# Swapping side chains in a nanobody against a calponin-homology domain protein

The target was a eumetazoan calponin-homology (CH) domain-containing protein: MEHRHKGFGFTAETKRAIDSKYDIESEREALEWIDAVLGGNSGLKGVTGKDNVQQALANGIILCNLMNAINPGAVKKVHPENANKFKHQENVHNFLVGSEAYGCHRGDIFQTVDLTEDRNMPAVIKGIHTLGRTAQKNNFSGPTIGPKVSTPNKREFSEEQMRHGRVHGI

The starting binder was a 115-residue nanobody: QLQLVESGGGLVQAGGSMRLSCAASRNVFIVGWGWHRQAPGKQRELVAKIGVGSAYYADSVKGRFTISRDNTKNTVYLQMNSLKVEDTAVYYCAANVLNAAELYWGQGTQVTVSS

This is the structural model for those sequences.
Amino acid sequence: MEHRHKGFGFTAETKRAIDSKYDIESEREALEWIDAVLGGNSGLKGVTGKDNVQQALANGIILCNLMNAINPGAVKKVHPENANKFKHQENVHNFLVGSEAYGCHRGDIFQTVDLTEDRNMPAVIKGIHTLGRTAQKNNFSGPTIGPKVSTPNKREFSEEQMRHGRVHGI
Amino acid sequence: QLQLVESGGGLVQAGGSMRLSCAASRNVFIVGWGWHRQAPGKQRELVAKIGVGSAYYADSVKGRFTISRDNTKNTVYLQMNSLKVEDTAVYYCAANVLNAAELYWGQGTQVTVSS
Repeated sequence: MEHRHKGFGFTAETKRAIDSKYDIESEREALEWIDAVLGGNSGLKGVTGKDNVQQALANGIILCNLMNAINPGAVKKVHPENANKFKHQENVHNFLVGSEAYGCHRGDIFQTVDLTEDRNMPAVIKGIHTLGRTAQKNNFSGPTIGPKVSTPNKREFSEEQMRHGRVHGI
Repeated sequence: QLQLVESGGGLVQAGGSMRLSCAASRNVFIVGWGWHRQAPGKQRELVAKIGVGSAYYADSVKGRFTISRDNTKNTVYLQMNSLKVEDTAVYYCAANVLNAAELYWGQGTQVTVSS
């Protein structure tokens, strides 16, 4: 193994080790959840594999739409696909800010570069799962993410709407 | 291109009820809707908003107003009960359309609550 000493925060060996943790089943659960929340209109149908998912999510548009579907107005400006790379990085940043404000803990989500620079896609997928579980904790009555462990807690959701009356945005 | 059309406004006596509607002019996926209002001499304020599975209300209307949506009609509603003179305002709907850069706004509908 040849080790390069140019910034020990991220090497080719480190990237390979991180990428080896990428779980296709966790990916599928995350993407299916996003697509369900967005009414089958996410653009993620048929997308599979770390590199394809990174490319699909990298401009931040789908993630911002997801955040706004869960918590309307959480991301005030979503830059379009034809915007430059800097604007797309801002989309991802604004998604993460929105997720944290919604109740995701910083250690359980990802950093902008994890997605936009393809540094840690396992963390990106984990962050989406964190957002989905946080939505359940916040009594989001839409589709649930991941394994069907939340079924026993499914019930009438009128109380959730009343509990969420203080969140601002849009 | 896309237009939001509010309806249902008008004159109502205090204590009464009124339902506002807002429909999108074409079939698009709307991520979330909001109702805002602007009373004379005041800034526009959020009244209520609704996403896919969540609804949120300003404190001034909580318990009296209910926001709902009908995705098959691309329409949002605001049911306003126990109306007060202070609710008099122009009410605007807003829509966050999937992949749109900014919100779409309706032209507004006047609600006047008389004592």

Numbering runs sequentially along each chain, not by an antibody scheme. All structures and binding outcomes here were computed, not measured.

The site combined helical target residues, including L38, N65, N68 and A69, with neighbouring loops. The binder's CDR1 lay against target L38, G39, N68 and A69, its CDR2 reached target A69, P72, F140 and S141, and its CDR3 met target N41, N65 and K77. Each candidate was built on the best binder so far, called the working design, and compared with it.

## F29L, G32D, S54T and Y56D

Binder F29 rested on target L38 and G39, S54 hydrogen-bonded to the target's I70 backbone, Y56 touched target V167, and G32 had no steady partner. The candidate carrying all four swaps was predicted to fall far short of the working design. It had no reliable pose, and no single swap could be blamed.

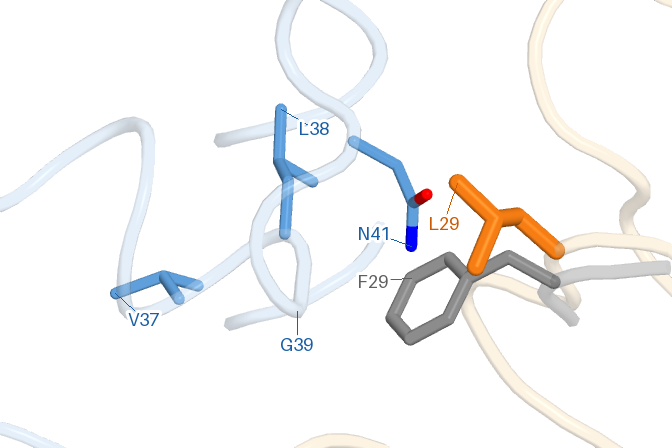
F29L overlaid on the earlier pose near target V37, L38, G39 and N41, with the old side chain gray, the new one orange and target residues blue. Dashes in these pictures mark polar contacts in a single prediction; the description keeps to bonds found in a majority of the models.

## V52T

V52 in CDR2 sat against target A69 and F140 and shared a backbone hydrogen bond with A69. With threonine there, predicted recognition deteriorated sharply, and no dependable pose emerged. Threonine resembles valine in shape, so the cost in this setting may have come from burying its hydroxyl.

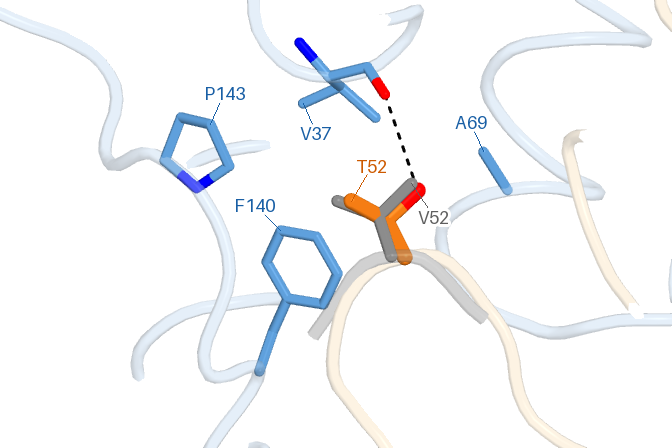
V52T beside target V37, A69, F140 and P143.

## A101G

A101 in CDR3 only grazed target K77 and V78. In silico, glycine lowered affinity greatly and left the pose uncertain. Such light contacts explained little, though glycine may have made this version of the loop too flexible.

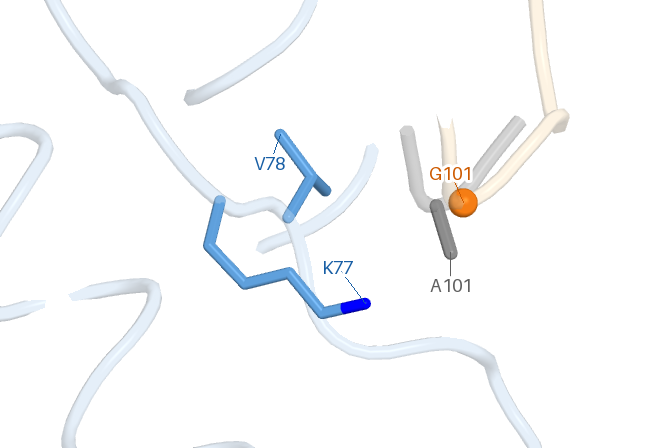
A101G beside target K77 and V78.

## N96Q

N96 in CDR3 just reached target N68. The binder carrying glutamine was predicted to outperform the working design, and replaced it. Q96 brushed target N68 and V75, while binder N99 gained a hydrogen bond from its backbone to target N65. The extra methylene probably let the same amide chemistry reach farther and helped the loop settle.

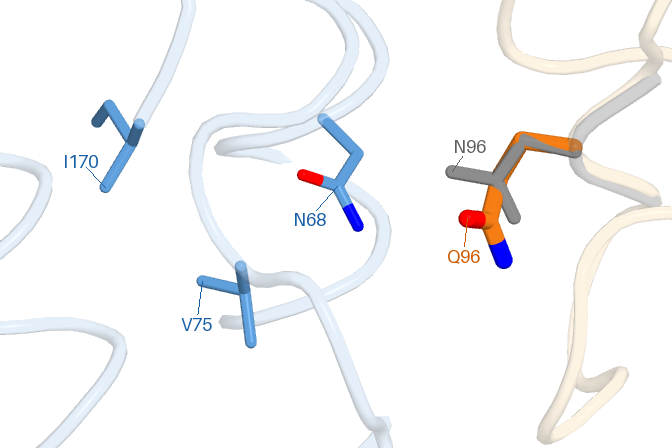
N96Q with target N68, V75 and I170.

## Y56S

In the new working design, Y56 of CDR2 leaned on target P72. When it became serine, predicted recognition improved, and the swap was kept.

S56 had no steady contact, but the binder shifted. Its K49 gained a hydrogen bond to target N71, and its Q96 bonded to the backbone of target G73 and V75. Removing the bulky ring may have allowed a better seating, with the benefit appearing at other positions.

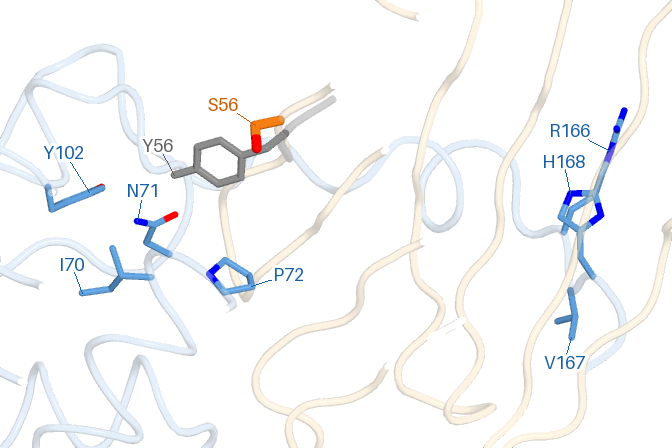
Y56S with target residues including N71, P72, R166 and V167.

## V52T with Q96 and S56 in place

Binder V52 now touched target V37, A69 and F140, retaining its backbone bond to A69. Computed affinity fell steeply with threonine. T52 hydrogen-bonded to the target's V37 backbone but stopped packing against A69 and F140. As the pose moved, binder G53, S54 and Q96 lost bonds to target S141, I70 and V75, respectively. The new bond apparently could not repay those losses.

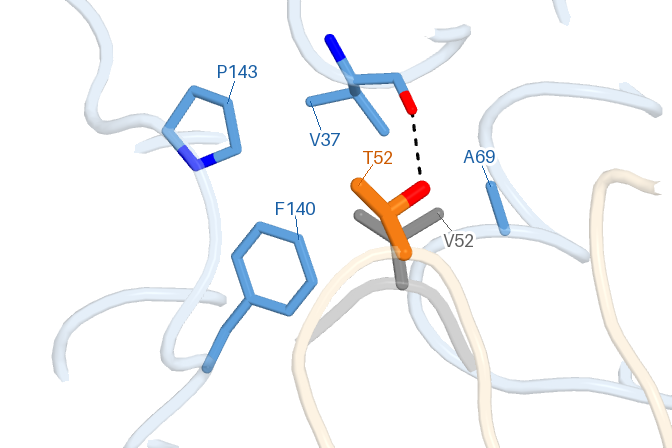
V52T among target V37, A69, F140 and P143.

## F29H

The F29 ring in CDR1 covered target L38 and G39. The histidine candidate was predicted to underperform the working design by a wide margin. In a shifted pose, H29 only skimmed target L38 and N41. A smaller, more polar ring was probably a poor match for this nonpolar patch.

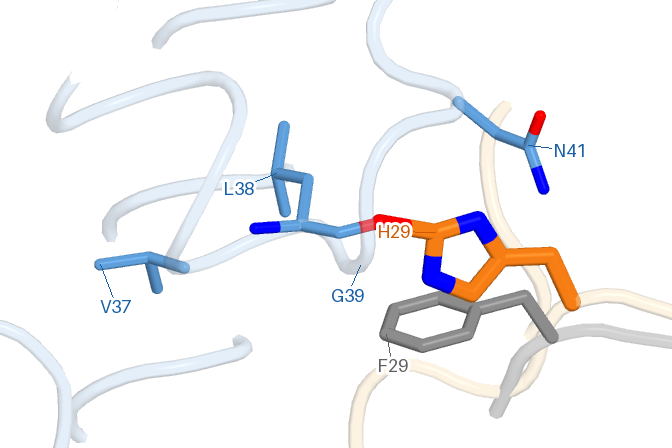
F29H near target V37, L38, G39 and N41.

## A101G with Q96 and S56 in place

Binder A101 by now shared a backbone hydrogen bond with target V78. Once it became glycine, modelled recognition deteriorated severely. The pose moved and that bond disappeared, as did those from binder K49 to target N71 and from binder Q96 to target G73 and V75. In this context, alanine's methyl group may have helped hold the backbone in a bonding shape.

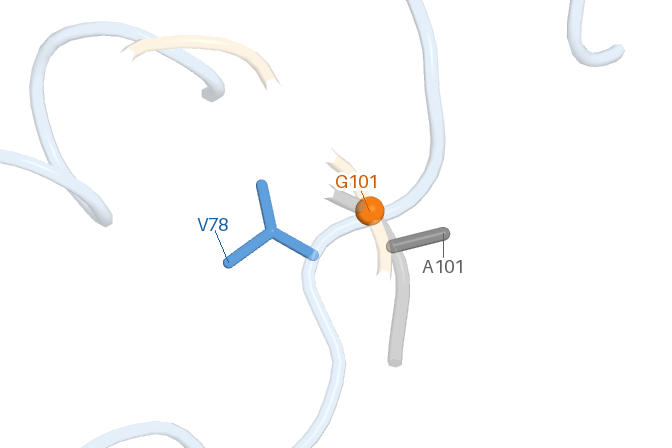
A101G next to target V78.

## F29Y, G51E, Q96M and A101L

Binder F29 lay on target L38 and G39, and G51 grazed target A69 and P72. Binder Q96 engaged target N68, G73 and V75, while A101 bonded to target V78. In silico, the four swaps cut affinity heavily, leaving no trustworthy pose. Methionine lacks glutamine's hydrogen-bonding amide, and glutamate may have crowded position 51, but neither effect was isolated.

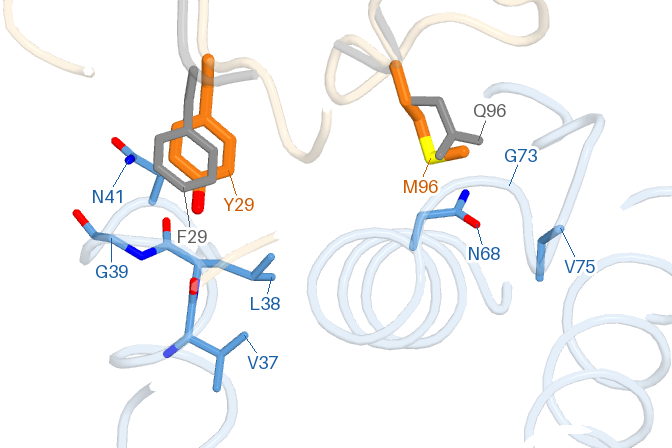
F29Y and Q96M overlaid on the earlier pose, with target residues including L38, G39, N68, G73 and V75.

## Q96N

Binder Q96 rested against target N68 and bonded to the backbone of target G73 and V75. The candidate with asparagine restored was predicted to bind less well than the working design. N96 kept only a faint contact with N68, the pose shifted, and binder K49 and N99 each lost a hydrogen bond. The reversal supported the idea that reach mattered here.

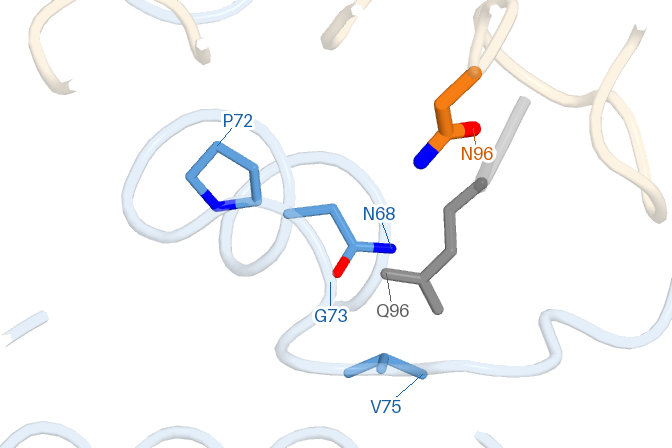
Q96N with target N68, P72, G73 and V75.

## K49D

K49 in CDR2 lay against target P72 and hydrogen-bonded to its backbone and to target N71. With aspartate substituted, predicted recognition became far poorer, and the binder could not be placed reliably. A short, negative side chain probably could neither span the gap nor replace lysine as a hydrogen-bond donor.

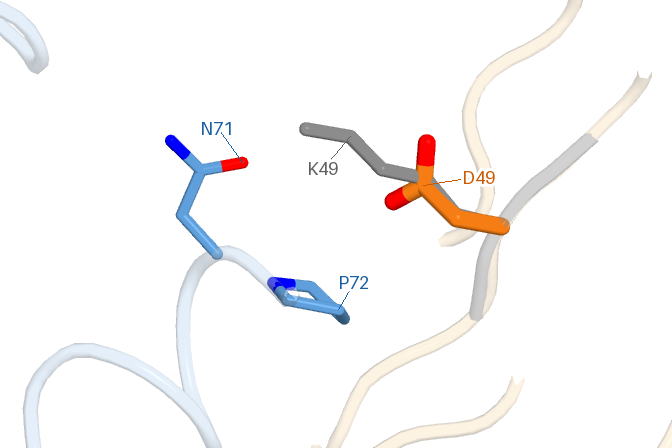
K49D overlaid on the earlier pose beside target N71 and P72.

## F29L, V31L, I50W and S54V

Binder F29 covered target L38 and G39, and V31 covered target N68 and A69. In CDR2, I50 brushed target P72 and S54 bonded to target I70. Together, the swaps greatly reduced computed affinity and gave no convincing pose. Altered packing or the loss of serine's hydroxyl could have contributed, but the causes could not be separated.

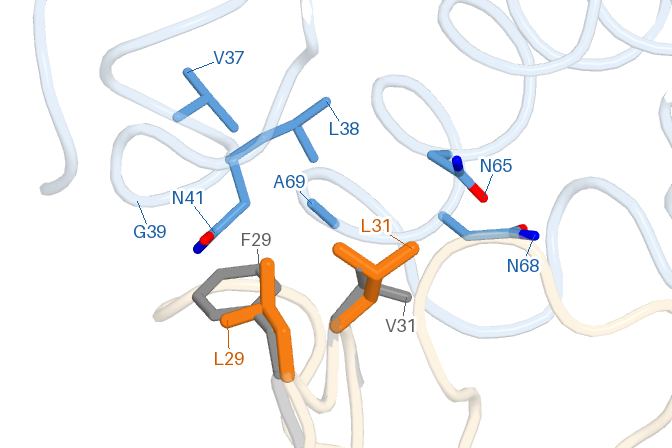
V31L and F29L overlaid on the earlier pose, with target residues including L38, G39, N68 and A69.

## V31I, S54R, Q96N and A100G

Binder V31 touched target N68 and A69, S54 bonded to target I70, Q96 bonded to target G73 and V75, and A100 grazed target V78. The binder carrying these swaps was predicted to trail far behind the working design.

I31 added contact with target N65 and R54 engaged target S141, but N96 lacked the V75 bond. The shifted pose also cost binder F29, K49 and G53 contacts with target G39, P72 and S141, respectively. Q96N had hurt on its own and probably explained part of the drop.

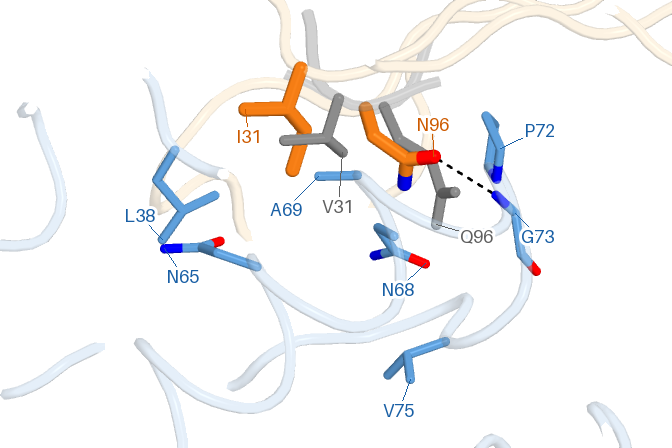
Q96N and V31I with target residues including N65, N68, A69, G73 and V75.

## G32P

G32 in CDR1 lightly touched target P72. With proline in its place, modelled recognition worsened drastically, and no reliable pose remained. Proline restricts backbone angles and removes the backbone NH, so it may have distorted the loop.

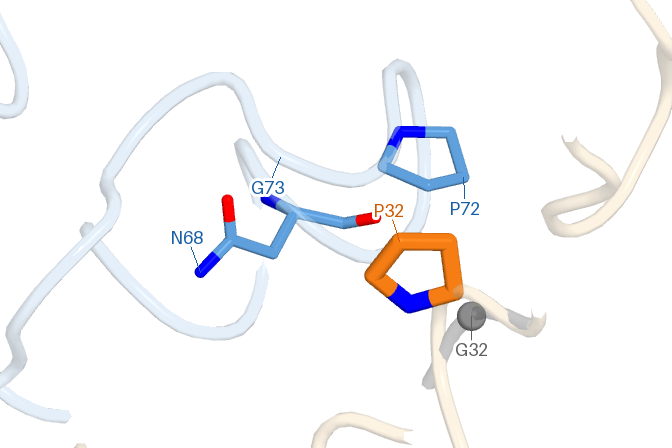
G32P overlaid on the earlier pose near target N68, P72 and G73.

## I30V

I30 in CDR1 had no lasting contact with the target. In silico, valine raised affinity, and the swap was carried forward. The pose shifted, but V30 had no steady partner either, so contacts did not explain the gain. The smaller residue may have adjusted how its neighbours F29 and V31 were presented.

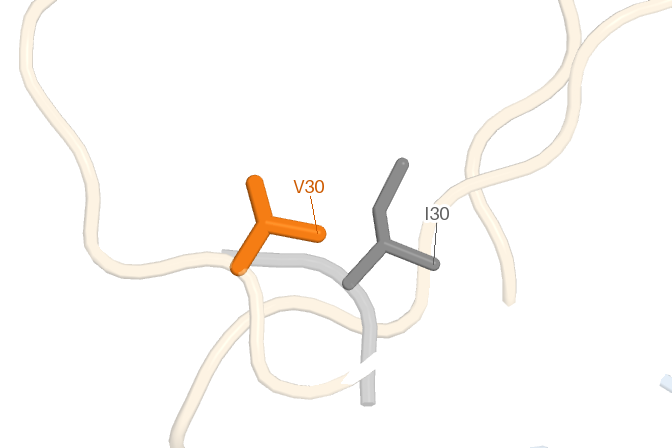
I30V, with no target residue close enough to be drawn.

## A55T

A55 in CDR2 now rested on target M162. The threonine candidate was predicted to roughly match the working design and was not adopted. T55 made no steady contact, suggesting that touching M162 had contributed little.

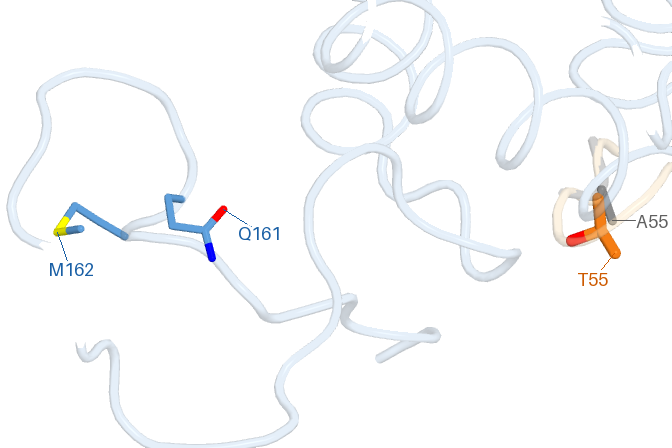
A55T near target Q161 and M162.

## G53E

G53 in CDR2 hydrogen-bonded through its backbone to target S141. When it became glutamate, predicted recognition declined steeply, and the pose could not be established. A large, charged side chain may not have fitted so near the target loop, or the turn may have needed glycine's freedom.

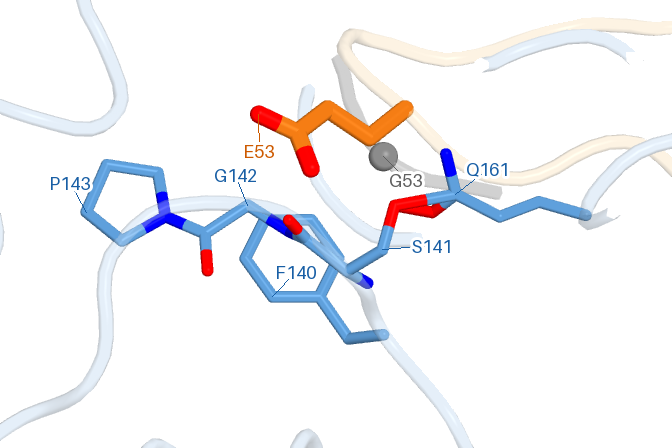
G53E overlaid on the earlier pose near target F140, S141, G142, P143 and Q161.

## V52T, S54N, A101G and L103A

Binder V52 sat against target V37, A69 and F140. Binder S54 and A101 bonded to the backbone of target I70 and V78, respectively, and binder L103 had no steady partner. In silico, the four swaps together raised affinity, and this candidate became the working design.

In the shifted pose, T52 bonded to the target's V37 backbone while keeping the A69 bond and the packing against V37 and F140. N54 hydrogen-bonded to target S141 through both backbone and side chain, as binder G53 let go of it. G101 retained the V78 bond, A103 brushed target K76, and binder L98 lost contact with target L38.

V52T and A101G had each been strongly unfavorable alone. N54 may have anchored a pose that accommodated them, but L103A and the inherited V30 were also present, so no single swap could be credited.

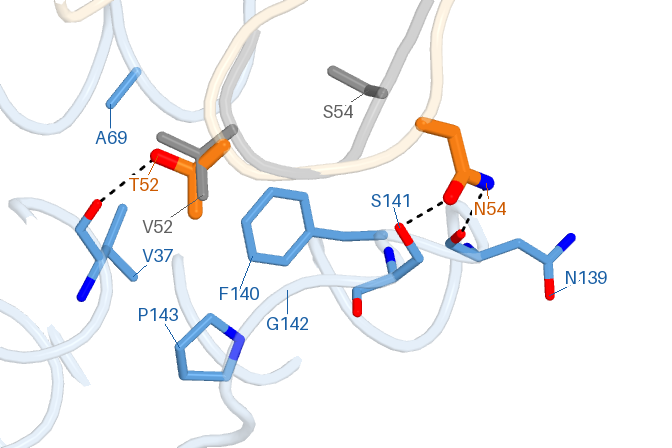
V52T and S54N with target residues including V37, A69, F140 and S141.

## The resulting design

The best design carried I30V, V52T, S54N, Y56S, N96Q, A101G and L103A. It was predicted to bind far better than the starting nanobody, with a confidently modelled interface.

Its sequence was: QLQLVESGGGLVQAGGSMRLSCAASRNVFVVGWGWHRQAPGKQRELVAKIGTGNASYADSVKGRFTISRDNTKNTVYLQMNSLKVEDTAVYYCAAQVLNAGEAYWGQGTQVTVSS

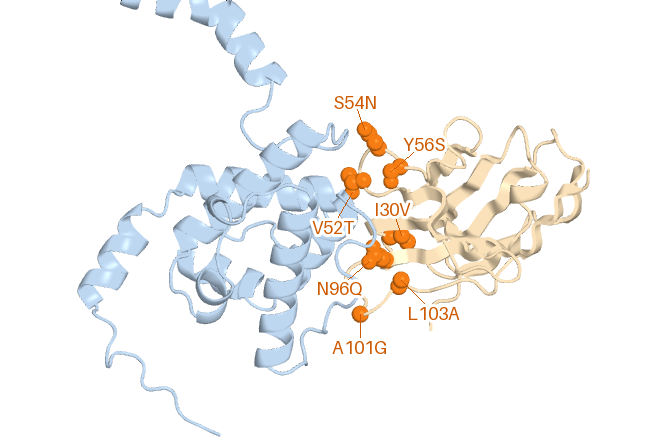
The whole final complex, with the target pale blue, the binder pale orange and side chains that differ from the start as orange spheres.

## What this target wants from a binder

The predictions favored compact nonpolar packing on the target's helices, combined with hydrogen bonds to exposed backbone in its loops. In CDR1, that meant phenylalanine at 29 over target L38, G39 and N41, and valine at 31 against target N68 and A69.

In CDR2, they favored a long donor, lysine, at 49 for target N71 and P72, and a small branched residue at 52 against target V37 and F140. Threonine suited that position only in the combination that also placed asparagine at 54 against target S141. Serine was preferred to tyrosine at 56.

In CDR3, glutamine at 96 reached the backbone of target G73 and V75 better than asparagine did. Binder position 101 held target V78 through its backbone. Binder L98 and N99 engaged target N65, and binder E102 formed a salt bridge with target K77, although these three were never varied.

The predictions argued against histidine at binder position 29, proline at 32, acidic residues at 49 or 53, and V52T or A101G made alone.